# Minibinder design against a gammaproteobacterial DUF4388 domain-containing protein

Target, the DUF4388 domain-containing protein: MSLESLPLPAIVAQLRKLCQEKHTGNFYLLVNNHLHGRIGIQNGEIVILASAGKHGLDALPSILSIQSGSVVFNESPVSGASPVPLPSTQELLARLDGNNPATTTATAESSAASPNRALSATAKTVLEQTLKEFIGPIASVLCTHHFRTATTLAAAIDALADEIPDPKAAARFHELARKRLD

Starting minibinder: DDEEEEAIRWFEEMVENTLATAPPRLRPLAIELRELFRRMKDPEMRRRIIGLFFKVYAIFKSQ

Modelled complex:
């Protein structure tokens, strides 16, 4: 359930965990901020593979080609409309793991010694209001997320500008944000 | 093409699921992004809006 980009082995580890825990839902893959694929899981079994307009085993090469991406899992009923039989979930997971040399459990501690106040409260308020002018009320959600990870004003502005779909608007946001913050 | 059509179907399905099951704060955001998508003509911007929806969904669910 991480929004951050993960290498393929980490993506597969999350998929394996959802299968082991018998979840039901849709496992979406995002690459370069684009929706790249969907893996349907029903009671821990992979019942749908879709990517690059292909389905079943034909979708597997596109999924294997991922260098890094983000995972979004939505627990929901999965439609039973997949007519193409798939190999077992264990075989599919094995193929996804095939040439990946390392799976590590890295417990990333929060940066406890890091100053969490690199951005002033005033700067955060200005950035949020500025971003709202470009993308509306979703700005609040994105700002909350990025203010957790950005350590400098410049990093925060860059991260927020990257969320704006129109590159001309992103450039205008960048200019306006810097002007408003001196 | 088939990839774009599928991404649109998954997006619309996810929006409908969100409207049916999500907290009240996420519902207006999902509606706004769907309306923005429907007004957009540029294929690349449409793909970015779909991606943005999934990012907002994931951020909201992790809070």

All structures and effects on binding described here were computed, not measured.

## Around the target's Pro165

The first mutant paired L36M with M45P. Binder Leu36 had no steady contact, and Met45 lay against target Asp166. Here the swaps raised predicted binding, and the mutant became the baseline. Met36 reached target Ile135, while Pro45 stayed against Asp166. The longer methionine may have added hydrophobic contact, though neither swap was tested alone.

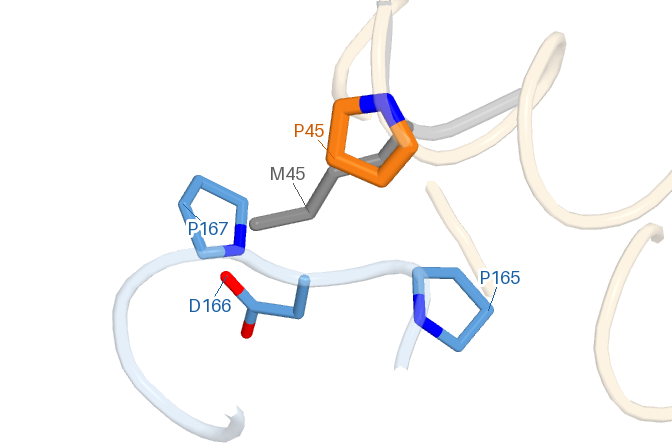
M45P beside target Pro165, Asp166 and Pro167, with the old side chain gray, the new one orange and target residues blue. Only one of the repeated predictions is pictured each time, with dashes for its possible hydrogen bonds; some don't hold up in repeat predictions, and the text doesn't count them.

Next came E6L, R48W, I49Y and K55Y. Binder Glu6 hydrogen-bonded to target His55, Arg48 to the Asp162 backbone and Lys55 to Asn33. Lys55 also formed a salt bridge with target Glu163, and Ile49 touched Pro165. The result was predicted to be a far looser binder than the baseline. It had no reliable docked position, perhaps because polar bonds had been traded for bulky side chains.

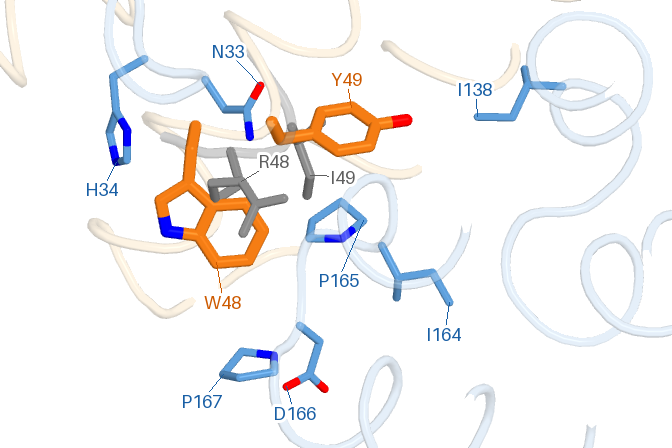
R48W and I49Y, overlaid on the baseline pose, near target Asn33, His34 and Pro165.

## The target's strands and the Pro137 helix

M14Y, R47N, V56K and K61M followed. Binder Met14 rested on target Tyr28 and Asn74, Arg47 touched His34, Val56 grazed Val141 and Leu142, and Lys61 had no steady partner. Predicted binding trailed far behind the baseline's. The mutant could not be placed with confidence. A lysine facing hydrophobic residues was one plausible cause, and crowding by binder Tyr14 another.

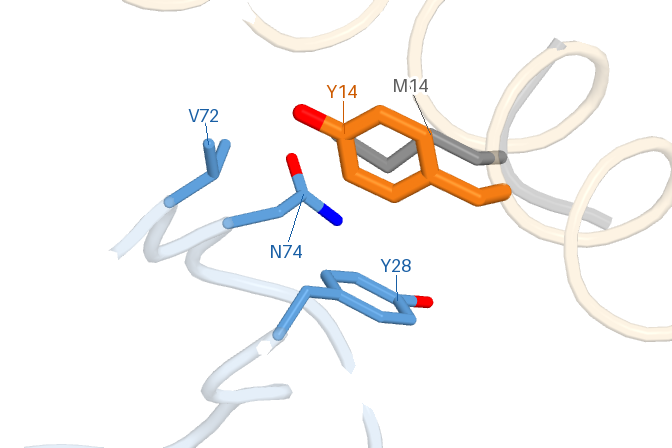
M14Y, overlaid on the baseline pose, near target Tyr28, Val72 and Asn74.

Another mutant combined E6D, A7N, N17H and L29Y. Binder Glu6 bonded to target His55, Ala7 and Asn17 only brushed Leu35 and Asn74 respectively, and Leu29 covered Pro137 and Ile138. With these swaps, computed binding went up, and all were carried forward. Asp6 kept the His55 bond, Asn7 hydrogen-bonded to the target's Leu35 backbone and His17 to Asn74, and Tyr29 extended to Val141. Both the new bonds and the broader ring probably helped.

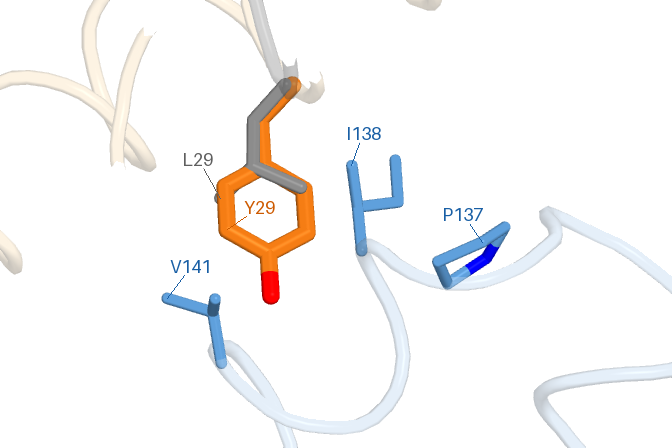
L29Y beside target Pro137, Ile138 and Val141.

## His34, Asp166 and their neighbors on the target

E13R, H17S, P45I and R47Y came together. Binder Glu13 had no steady partner, His17 bonded to target Asn74, Pro45 met Pro165 and Asp166, and Arg47 met His34. The model suggested that affinity ended far lower than before. No dependable complex emerged, leaving the cause open, although serine may have been too short to reach target Asn74.

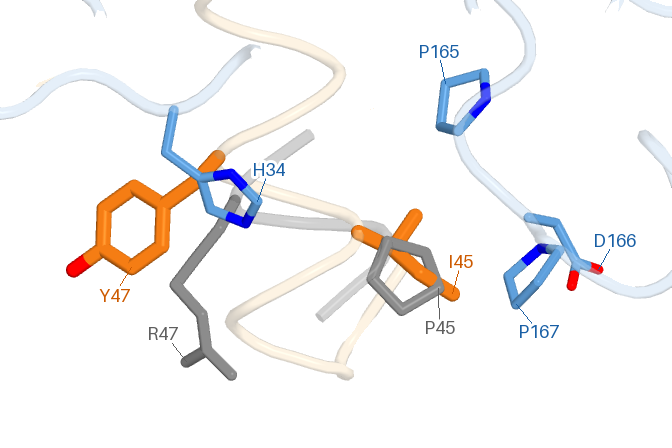
P45I and R47Y, overlaid on the baseline pose, near target His34, Pro165 and Asp166.

P45D and A58Y changed binder Pro45, against target Pro165 and Asp166, and Ala58, against Val72. This mutant's predicted affinity probably sank below the baseline's. Asp45 put a negative charge near target Asp166, Tyr58 touched Leu3 instead of Val72, and binder Arg48 lost its bond to the Asp162 backbone. Charge repulsion and the ring's bulk could each have contributed.

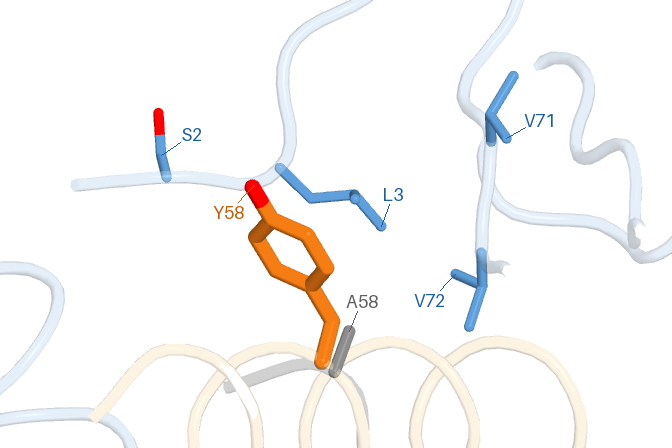
A58Y beside target Leu3 and Val72.

W10V, E32S, R48H and Y57L were then combined. Binder Trp10 spanned target Tyr28, Leu35, Gly37, Arg38 and Ala50, while Glu32 touched Pro137. Arg48 lay along target Asn33, His34 and Pro165 and bonded to Asp162, and Tyr57 touched Val72 and bonded to Asn74. Here the swaps sharply lowered predicted binding. Val10 reached only target Tyr28 and Leu35, and Leu57 held no steady contact. Ser32 stayed on Pro137, and His48 kept the backbone bond but left Asn33 and His34. Losing the large aromatic surfaces probably mattered most.

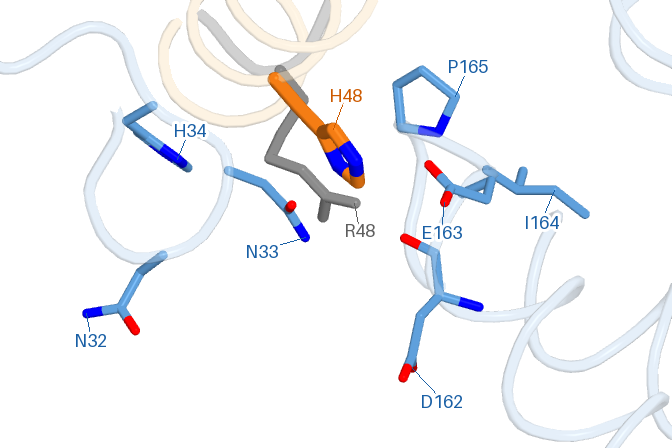
R48H near target Asn33, His34, Asp162 and Pro165.

## The edges of the interface

The next swaps were M14A, Y29R, E32A and I49V. Binder Met14 touched target Tyr28 and Asn74, Tyr29 covered Pro137, Ile138 and Val141, Glu32 met Pro137, and Ile49 met Pro165. The mutant was computed to bind about as tightly as the baseline, which was retained. Ala14 only grazed its neighbors, while Ala32 and Val49 kept theirs. Arg29 preserved the tyrosine's contacts and hydrogen-bonded to target Ser140 and the Pro137 backbone. Either these positions were tolerant, or gains offset losses.

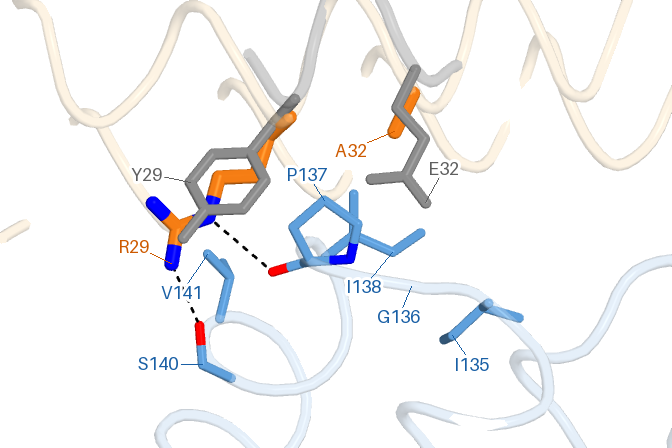
Y29R and E32A beside target Pro137, Ile138, Ser140 and Val141.

M14F and A20R replaced binder Met14, on target Tyr28 and Asn74, and Ala20, which had no steady contact. Modelled binding fell short of the baseline's. Phe14 touched the same residues and Arg20 found no partner, so the contacts did not explain the drop. Together with the earlier tyrosine mutant, it hinted that rings fitted poorly at binder position 14.

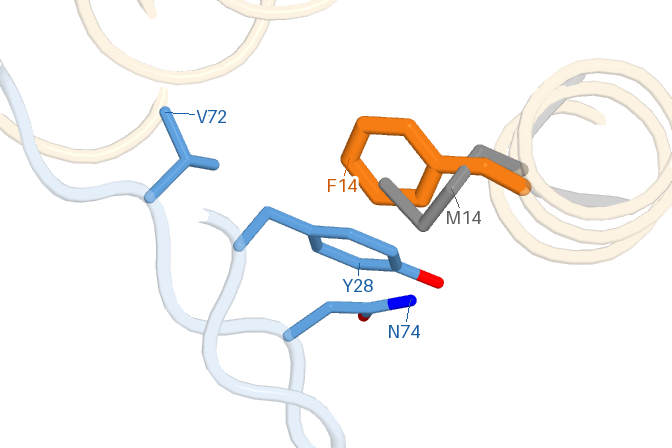
M14F beside target Tyr28, Val72 and Asn74.

E32S and P45Y altered binder Glu32, on target Pro137, and Pro45, on Pro165 and Asp166. With this pair, predicted binding went down. Ser32 only skimmed Pro137, and Tyr45 kept the proline's partners, but nearby binder Glu44 stopped packing against target His34 and Arg48 left Asn33. The ring may have nudged this end of the binder's third helix.

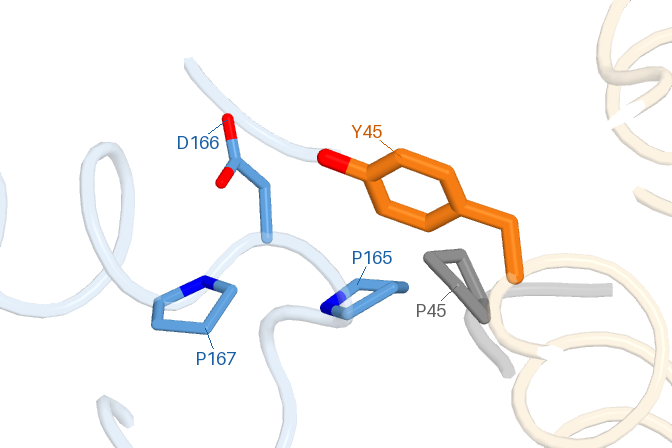
P45Y beside target Pro165, Asp166 and Pro167.

## The hydrophobic patch at target Leu30

E3R, L33V, R48S and F54E formed the next mutant. Binder Glu3 touched target Ala52, Leu33 touched Ile138, Arg48 bonded to the Asp162 backbone, and Phe54 nestled among Tyr28, Leu30, Leu35 and Val72. The model suggested that these swaps left affinity far lower. It found no convincing arrangement. Burying a charge in that hydrophobic patch would be costly, and shortening binder Arg48 may have compounded the problem.

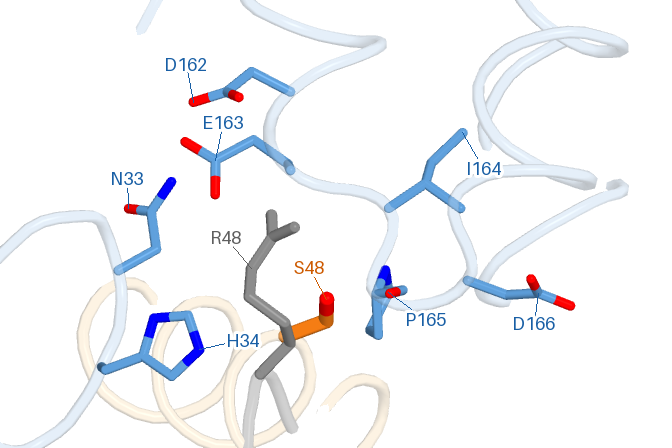
R48S, overlaid on the baseline pose, near target Asn33, His34, Asp162 and Pro165.

Y29F, I49L, F54I and F60I were all hydrophobic replacements. Binder Tyr29 covered target Pro137, Ile138 and Val141, Ile49 met Pro165, Phe54 occupied the patch, and Phe60 touched Val141. Predicted affinity probably sank far below the baseline's. Each new residue kept its predecessor's partners, but binder Asn7 lost target Leu35 and Asp2 lost Gly53. Those changes explained little, though Ile54 may have filled the patch less well than a flat ring.

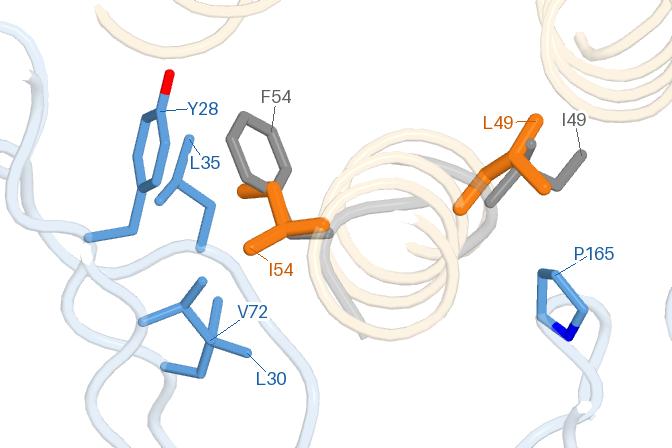
F54I and I49L near target Tyr28, Leu30, Leu35, Val72 and Pro165.

D6Q and F54K replaced binder Asp6, bonded to target His55, and Phe54 in the patch. Here the pair greatly lowered computed binding. As with glutamate at binder position 54, no trustworthy complex resulted, suggesting that the patch disfavored either charge, although D6Q could have contributed.

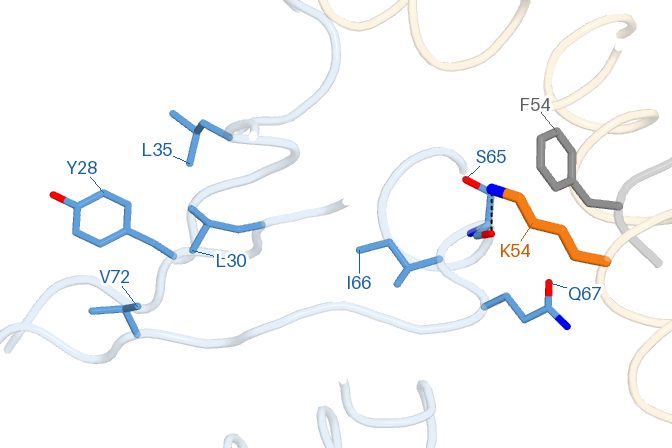
F54K, overlaid on the baseline pose, near target Tyr28, Leu30, Leu35 and Val72.

## Around the target's Leu3

F54M and K55A changed binder Phe54, in the same patch, and Lys55, which touched target Leu3, bonded to Asn33 and paired with Glu163. The mutant was predicted to bind more loosely than the baseline. Met54 kept the ring's partners, while Ala55 touched only target Met1 and Leu3. The missing salt bridge, a poorer fit by methionine, or both may have been responsible.

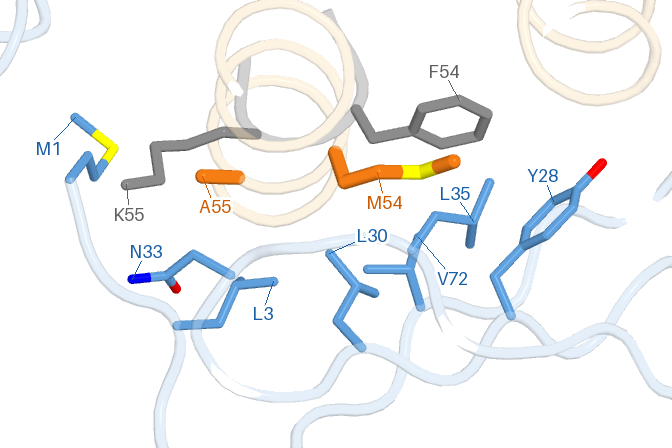
F54M and K55A near target Leu3, Tyr28, Leu30, Asn33 and Leu35.

P28E and I59L replaced binder Pro28, which had no steady contact, and Ile59, which sat against target Leu3, Val141 and His145. Predicted binding surpassed the baseline's, and both swaps were kept. Glu28 found no partner and Leu59 touched the same residues. Binder Val56 settled onto target Leu142, while Lys55 lost its Asn33 bond and Phe60 left Val141. The contacts offered no clear reason, though leucine and glutamate both suit helices and may have steadied the binder.

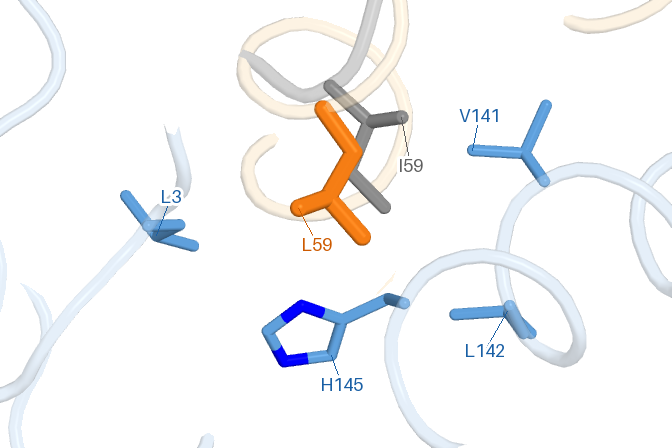
I59L beside target Leu3, Val141, Leu142 and His145.

## The whole interface

That mutant was the best overall, with a confidently modelled interface and far stronger predicted binding than the starting design. It carried E6D, A7N, N17H, P28E, L29Y, L36M, M45P and I59L.

Final minibinder: DDEEEDNIRWFEEMVEHTLATAPPRLREYAIELREMFRRMKDPEPRRRIIGLFFKVYALFKSQ

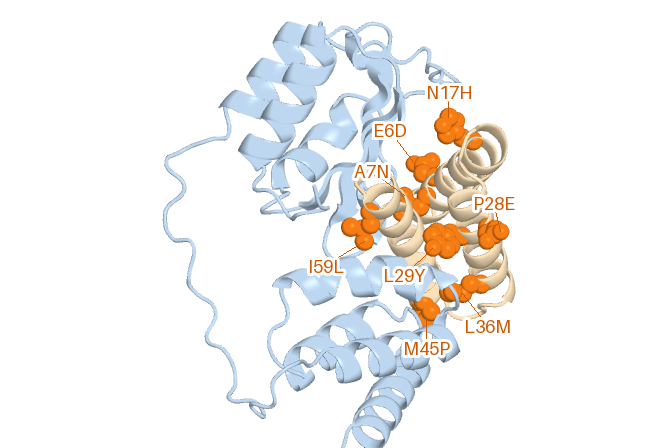
The final complex, with the target pale blue, the binder pale orange and side chains that differ from the start as orange spheres.

Because swaps always came in groups, each preference was an inference. The predictions favored large aromatics against the target's strands: binder Phe54 in the Tyr28, Leu30, Leu35 and Val72 patch, Trp10 beside it, and Tyr57 at Asn74. On the target's helices, they favored hydrophobic packing by binder Met36, Leu52, Val56 and Leu59, with tyrosine, or possibly arginine, at position 29.

Among polar contacts, they favored binder Arg48 at the target's Asp162 backbone, Lys55 at Glu163, Asp6 at His55, Asn7 at the Leu35 backbone and His17 at Asn74. Compact Pro45 suited the surface at target Asp166. The predictions argued against replacing binder Phe54, especially with a charged residue, against shrinking Trp10 or Tyr57, and against rings at position 14 or acidic or bulky side chains at position 45.